# Substitutions at a nanobody interface with a receiver domain

The site on this target, a response regulator receiver domain-containing protein from Sphingobacteriaceae, sets hydrophobic side chains among acidic ones. A binder has to cover the nonpolar surface while accommodating carboxylates that are costly to remove from water.

Target sequence: MKKLIYVLEDDEDIRDILSIFFSDFDLEVKTFEDIKGFKEVMEISIPDLYILDINLPDGSGLDLADCIAAKDSTKNIPILLMSAHMNTQDISDSKFIKGFIQKPFDLYFMKEKVMELLAAS

Starting nanobody (VHH): QVQLQESGGGLVQPGGSLRLSCAASGRIISIKIPSWFRQAPGKEREFVAVASEVLIPPFYADSVQGRFTVSRDDAKNTVYLQMNSLKPEDTAVYYCAIKATTRGEPSGYYWGQGTQVTVSA

The predicted pose of the binder on its target:
Amino acid sequence: MKKLIYVLEDDEDIRDILSIFFSDFDLEVKTFEDIKGFKEVMEISIPDLYILDINLPDGSGLDLADCIAAKDSTKNIPILLMSAHMNTQDISDSKFIKGFIQKPFDLYFMKEKVMELLAAS
Amino acid sequence: QVQLQESGGGLVQPGGSLRLSCAASGRIISIKIPSWFRQAPGKEREFVAVASEVLIPPFYADSVQGRFTVSRDDAKNTVYLQMNSLKPEDTAVYYCAIKATTRGEPSGYYWGQGTQVTVSA
């Protein structure tokens, strides 16, 4: 049974690359370009992993991560954040955020982190 | 109406090298995501390589890493796959796939017709 990954990212090129990348590893990916579209399915279809960009045109991926953690149906699903900046502030100690991926990103590193998190679930 | 034409395939002995070319014609402004796929007889198409400005470094399938290099010549709107140290298991039809920005059209994904590579003693 394929693991399902949700990716929230407004850059179309990044969404396309991640779709190509994950399909090669027998993983299913759904991508979303904004928080509004993501929230329409958030409680209906539950993935095995969330990958969220922090900065989105309609809000913050950090606030969305808090929403995911607050719901019983999704609170135990691991979250990876994507960021163009090294973040040293309030999010580093969050127990539901399992890592950060810096942009521009290394797909070898992303693969290693994703497979680690999916194996631990 | 972007069209992709692959060339450079052929018959080569194990340990040999080939350089595949993928020439894009039409009203191309920029190549965004050059990539290569391959399909051996009786097998599903598999990913080979992808490059993009959002990836550092380019990403290669494990089976070809260290032997294949993707590159491009933007002045000629051409994408290349340099294949070194070829093995019989590299025998396949190789496909170029490019996401490109075109004049008068939004970004689109385009595929070539494929070129045969045969590695045989």

All structures and binding effects described here are computed, not measured. Numbering is sequential along each chain and follows no antibody scheme. Each mutant is made from, and compared with, the best design so far, called the incumbent.

## CDR2 and the neighbouring CDR1

The first mutant changes Phe59 to Leu in CDR2, where the phenyl ring rests against target Phe21, Phe25, Leu107 and Tyr108. Its predicted affinity is far lower than that of the starting design, which stays the incumbent. No reliable binding geometry emerges, so the new contacts are unknown. Leucine may be a poor replacement for a flat ring in this largely aromatic patch.

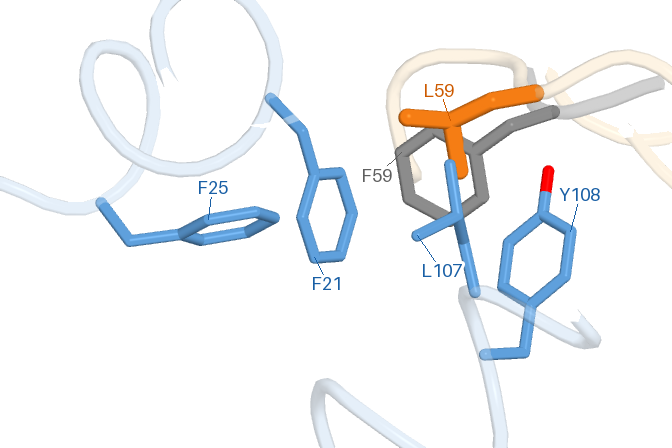
Phe59 to Leu, with the old side chain gray, the new one orange, and target Phe21, Phe25, Leu107 and Tyr108 blue. Here and below, any dashes link polar atoms that lie close in one sampled model; some don't hold up in repeat predictions, and the text doesn't count them.

In CDR1, Lys32 forms a salt bridge with target Asp13. With Lys32 to Arg, computed binding is roughly preserved, and the incumbent stands. Arginine makes the same bridge, suggesting that either cation serves.

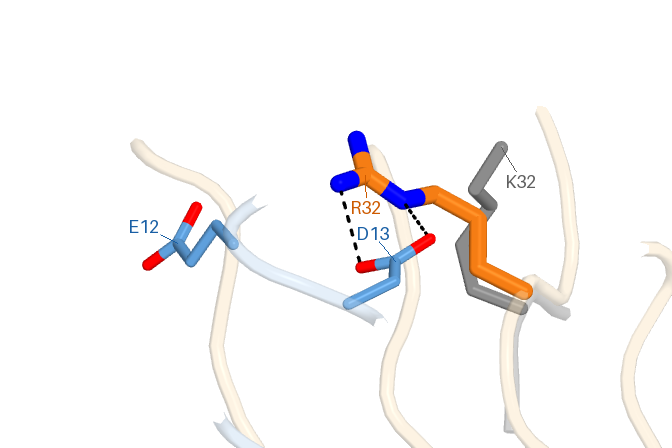
Lys32 to Arg beside target Glu12 and Asp13.

Ser52 of CDR2 only grazes target Ile17. When Ser52 to Arg is modelled, the complex is greatly destabilized, so serine stays. The mutant cannot be placed with confidence, perhaps because a long, charged side chain finds no room against this nonpolar surface.

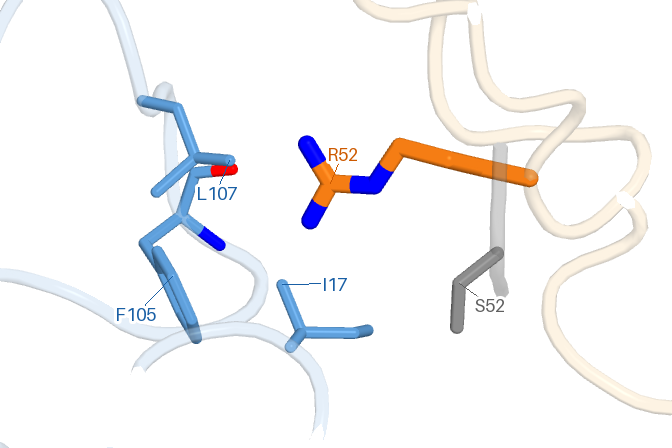
Ser52 to Arg, laid onto the earlier design's pose, with target Ile17, Phe105 and Leu107.

Ile56 of CDR2 touches target Pro104 and shares a backbone hydrogen bond with target Phe105. Given Ile56 to Thr, the binder is expected to bind about as before, and the substitution is not adopted. Threonine, also branched at its beta carbon, keeps both interactions.

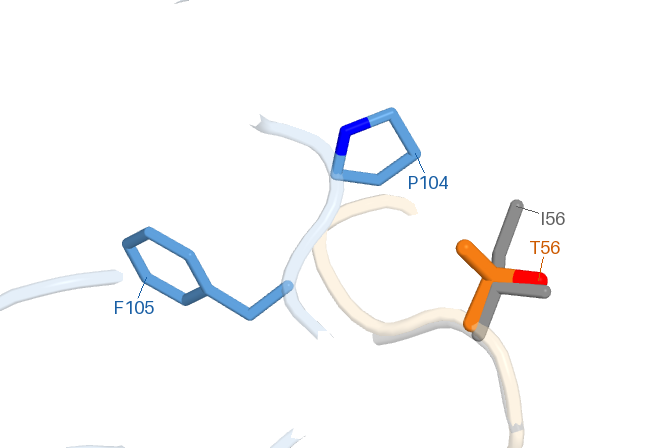
Ile56 to Thr beside target Pro104 and Phe105.

Val54 of CDR2 contacts target Ile14, and its backbone also bonds to that of target Phe105. Following Val54 to Leu, the binder is predicted to bind more tightly, and this mutant becomes the incumbent. Leucine keeps those interactions and also reaches target Asp13 and Ile17, although binder Phe59 loses touch with target Phe25. The longer side chain probably helps by covering more of the target helix.

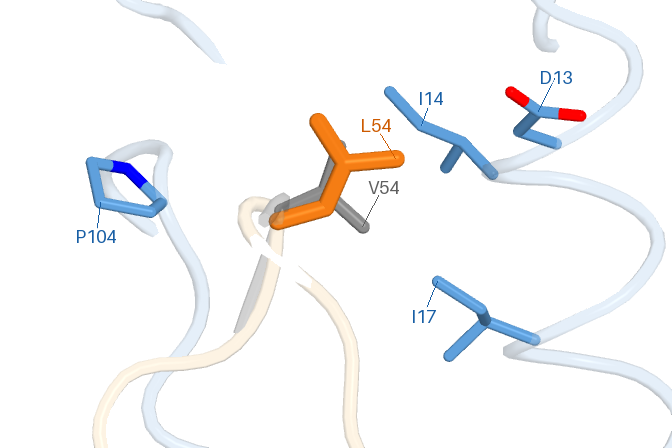
Val54 to Leu with target Asp13, Ile14, Ile17 and Pro104.

## CDR3 against the target helix

Tyr109 of CDR3 makes only marginal contact with target Ile20. The Tyr109 to Trp mutant is a stronger predicted binder than the incumbent and replaces it, carrying Leu54 along. Tryptophan lies against target Asp16 and Ile20 and hydrogen-bonds to Asp16. Elsewhere, binder Phe37 gains packing with target Ile20, and binder Lys99 with target Asp13. The indole plausibly suits this mixed surface by offering both a broad nonpolar face and an NH donor.

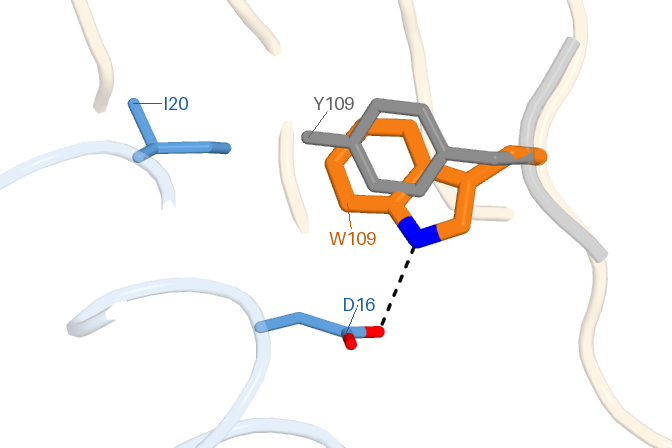
Tyr109 to Trp beside target Asp16 and Ile20.

## CDR2 across the hydrophobic patch and its rim

The next mutant combines Leu54 to Trp with Phe59 to Met. In the incumbent, Leu54 covers target Asp13, Ile14 and Ile17, while Phe59 meets target Phe21, Leu107 and Tyr108. Computed affinity appears far lower, and neither substitution is kept. Trp54 exchanges target Asp13 for packing with target Lys103 and Phe105, while Met59 retains the ring's partners. Excess bulk at 54, lost aromaticity at 59, or both could be responsible.

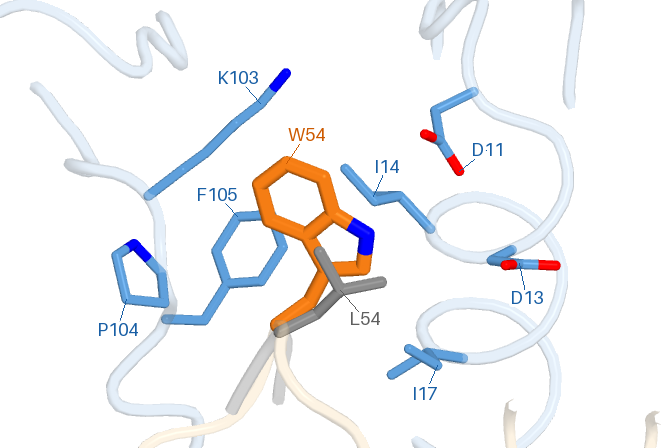
Leu54 to Trp amid target residues including Asp13, Ile14, Ile17, Lys103 and Phe105.

Leu54 to Ser puts a small polar group where leucine spans target Asp13, Ile14 and Ile17. Predicted binding is diminished, and leucine stays. Only the backbone hydrogen bond to target Phe105 survives, which suggests that side-chain contact with the helix contributes in its own right.

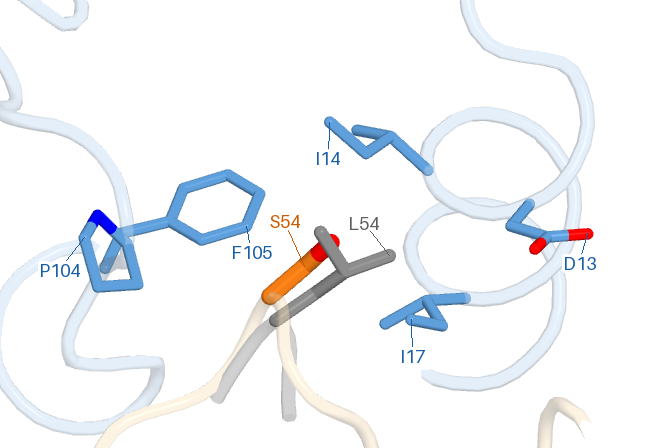
Leu54 to Ser with target Asp13, Ile14, Ile17, Pro104 and Phe105.

Leu54 to Phe is paired with Leu55 to Ile. The first leucine lies on the same helical stretch, and the second contacts target Ile17, Phe105 and Leu107. When the pair is modelled, the stability of the complex is essentially unaffected, and the incumbent remains. Phe54 reproduces the contacts of leucine. Ile55 loses target Ile17, which binder Ser52 now touches. Both substitutions may be neutral, or their effects may cancel.

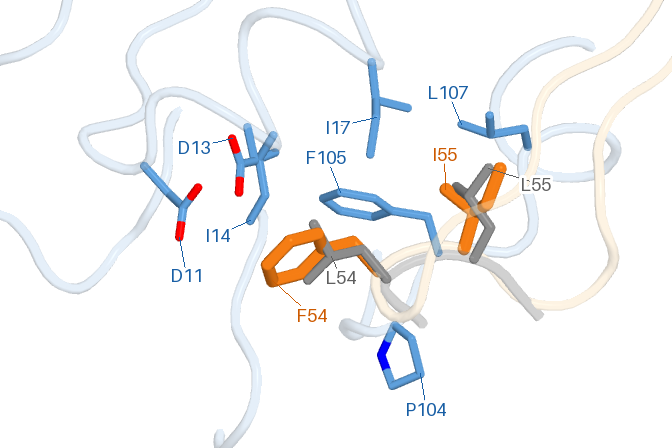
Leu54 to Phe and Leu55 to Ile near target Asp13, Ile14, Ile17, Phe105 and Leu107.

Phe59 to Val shortens the side chain that meets target Phe21, Leu107 and Tyr108. With this substitution the binder is expected to bind worse, so phenylalanine is retained. Valine touches the same residues, and binder Phe47 gains contact with target Phe21. An aliphatic group probably fills the patch less well than a ring, though the contacts do not explain why valine costs less than leucine did in the starting design.

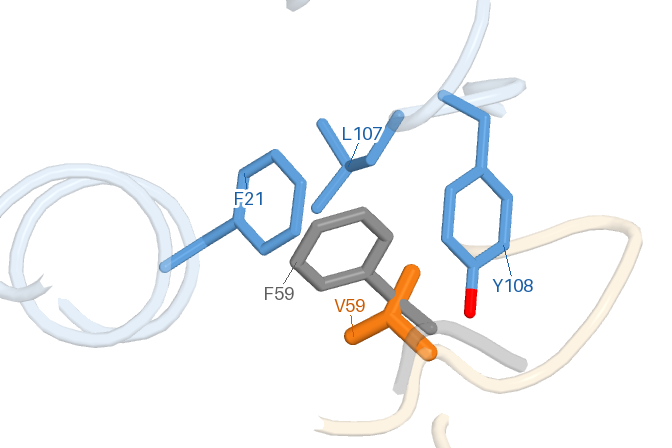
Phe59 to Val beside target Phe21, Leu107 and Tyr108.

Another mutant joins Leu54 to Arg with Pro57 to Arg. The leucine sits on target Asp13, Ile14 and Ile17, and the proline on target Tyr108. Following these substitutions, the binder is predicted to hold the target more tightly, and both pass into a new incumbent.

Each arginine preserves its predecessor's contacts and adds ion pairing, Arg54 with target Asp11 and Asp13, and Arg57 with target Asp106. Binder Ile56 also gains packing with target Phe105 and Asp106, and binder Phe59 regains target Phe25. Arginine seems suited to this boundary because its stem can cover nonpolar surface while its tip reaches a carboxylate. Neither substitution is tested alone, so the credit belongs to the pair.

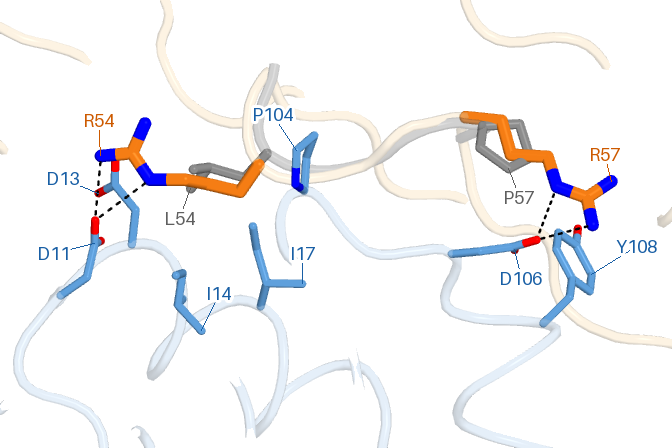
Leu54 to Arg and Pro57 to Arg near target Asp11, Asp13, Ile14, Ile17, Asp106 and Tyr108.

Arg57 to Lys alters the residue that bridges to target Asp106 and leans on target Tyr108. In predicted binding this mutant is hardly different from the incumbent, which keeps its place. Lysine retains the tyrosine contact but not the bridge, and binder Ile56 also parts from target Asp106. That particular salt bridge therefore seems dispensable, although a nearby positive charge may still matter.

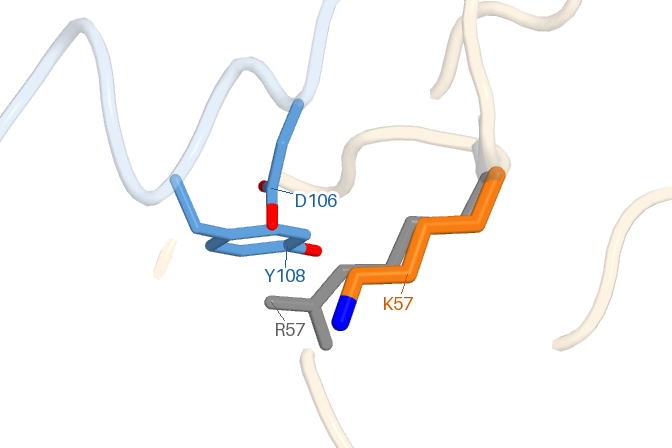
Arg57 to Lys beside target Asp106 and Tyr108.

Binder Leu55 lies among target Ile17, Phe105 and Leu107. When Leu55 to Tyr is modelled, the complex is strongly destabilized, and leucine is kept. Tyrosine contacts target Asp11, Asp13, Ile14 and Ile17 and hydrogen-bonds to Asp13, giving up the packing against Phe105 and Leu107. The backbone bond to target Phe105 passes from binder Arg54 to Tyr55, and binder Ile56 loses target Pro104 and Asp106. The larger, polar ring apparently fails to fit the leucine site and shifts the loop, at a cost its new contacts do not repay.

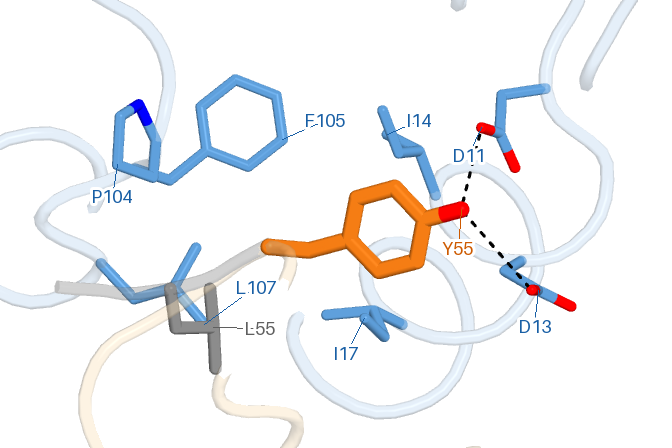
Leu55 to Tyr near target Asp11, Asp13, Ile14, Ile17, Phe105 and Leu107.

## The acidic face of the helix

Lys32 to Asn removes the CDR1 charge that pairs with target Asp13. Modelled binding is about preserved, and the incumbent is unchanged. Asparagine hydrogen-bonds to the same aspartate. Together with the earlier arginine mutant, this suggests that a polar partner suffices here, charged or not.

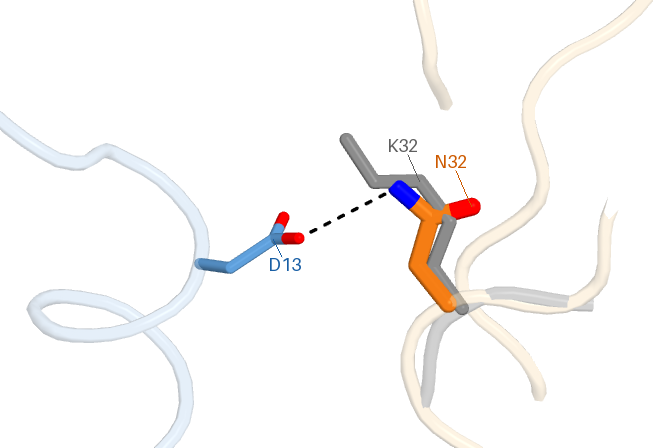
Lys32 to Asn beside target Asp13.

Ser52 to Trp is combined with Lys99 to Tyr. In the incumbent the serine rests on target Ile17, while the CDR3 lysine forms salt bridges with target Glu12, Asp13 and Asp16. Given both substitutions, the binder is expected to bind far worse, and neither is carried forward. No dependable pose is found. Crowding at 52 would agree with the arginine result there, but losing the cation at the acidic cluster is also a plausible cause.

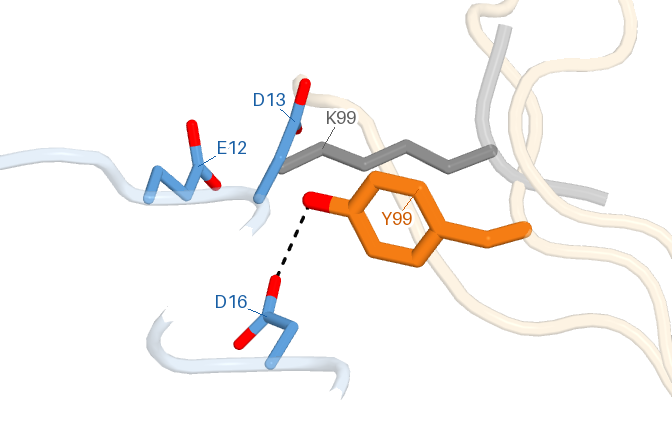
Lys99 to Tyr with target Glu12, Asp13 and Asp16.

## CDR2 along the target's Phe105 loop

Leu55 to Tyr is next paired with Phe59 to Tyr. The leucine contacts target Ile17, Phe105 and Leu107, and the phenylalanine contacts target Phe21, Phe25, Leu107 and Tyr108. After these changes the binder is predicted to bind much less tightly, and the incumbent stands. Tyr55 keeps only target Ile17, and Tyr59 loses target Phe25. Binder Arg54 and Ile56 lose target Ile17 and Pro104, respectively, while binder Lys32 gains packing with target Asp13. Tyrosine at 55 is very damaging alone, so the effect of the hydroxyl at 59 remains unresolved.

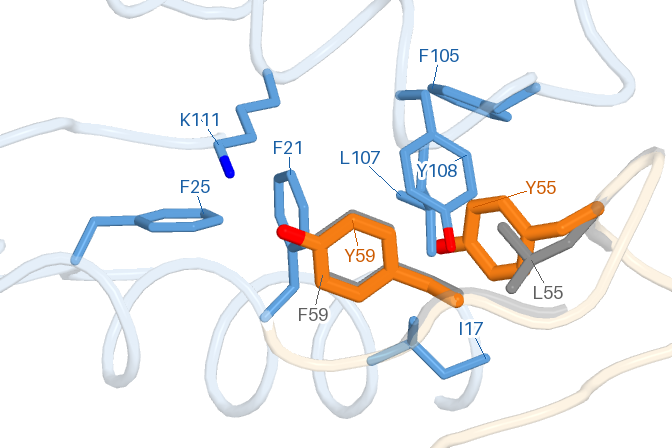
Leu55 to Tyr and Phe59 to Tyr near target Ile17, Phe21, Phe25, Phe105, Leu107 and Tyr108.

Ile56 to Thr recurs in a background where isoleucine touches target Pro104, Phe105 and Asp106. The mutant is about equal to the incumbent in computed binding and is not adopted. Threonine loses target Asp106 but keeps the other contacts and the backbone bond. Binder Lys32 and Lys99 gain packing with target Asp13 and Glu12, respectively, while binder Phe37 loses target Ile20. Backbone pairing may matter more here than side-chain hydrophobicity.

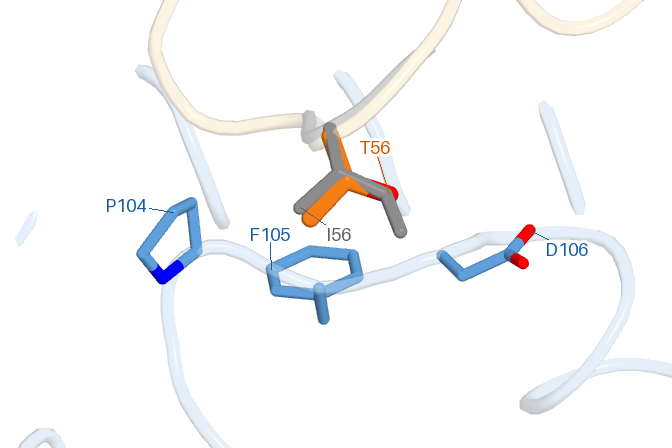
Ile56 to Thr beside target Pro104, Phe105 and Asp106.

## The whole interface

The best design differs from the start by Val54 to Arg, Pro57 to Arg and Tyr109 to Trp. It is predicted to bind far better than the starting nanobody, and its interface is modelled with confidence.

Final sequence: QVQLQESGGGLVQPGGSLRLSCAASGRIISIKIPSWFRQAPGKEREFVAVASERLIRPFYADSVQGRFTVSRDDAKNTVYLQMNSLKPEDTAVYYCAIKATTRGEPSGWYWGQGTQVTVSA

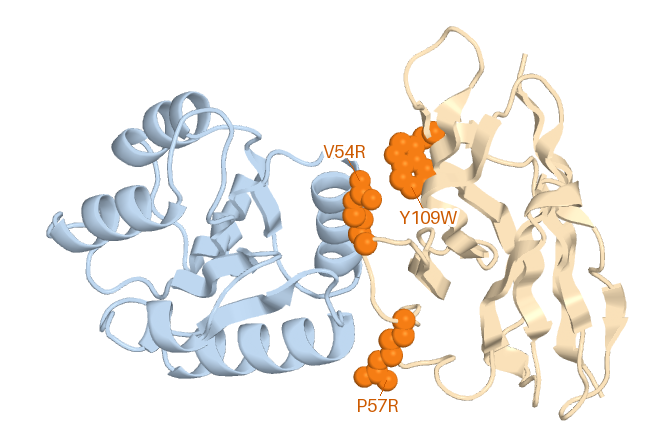
The final complex, with the target pale blue, the binder pale orange and side chains that differ from the start as orange spheres.

The predictions favor a closely fitted hydrophobic centre in CDR2, with Leu55 against target Ile17, Phe105 and Leu107, and Phe59 in the target's aromatic patch. The backbones of binder residues 54 and 56 pair with that of target Phe105.

Around this centre, they favor side chains that combine packing with a polar group for the target's carboxylates: tryptophan at 109, and arginines at 54 and 57 taken together. Binder position 54 appears to need enough length to cover the helix, while 57 accepts lysine too. Lys99 faces the acidic cluster and is reasonable to retain, though its contribution is not isolated. Binder position 32 tolerates arginine or asparagine, and 56 tolerates threonine.

The predictions disfavor aliphatic replacements at 59, tyrosine at 55, serine at 54 and, probably, any bulky residue at 52. New contacts appear to offer little when they displace CDR2 from the target's Phe105 loop.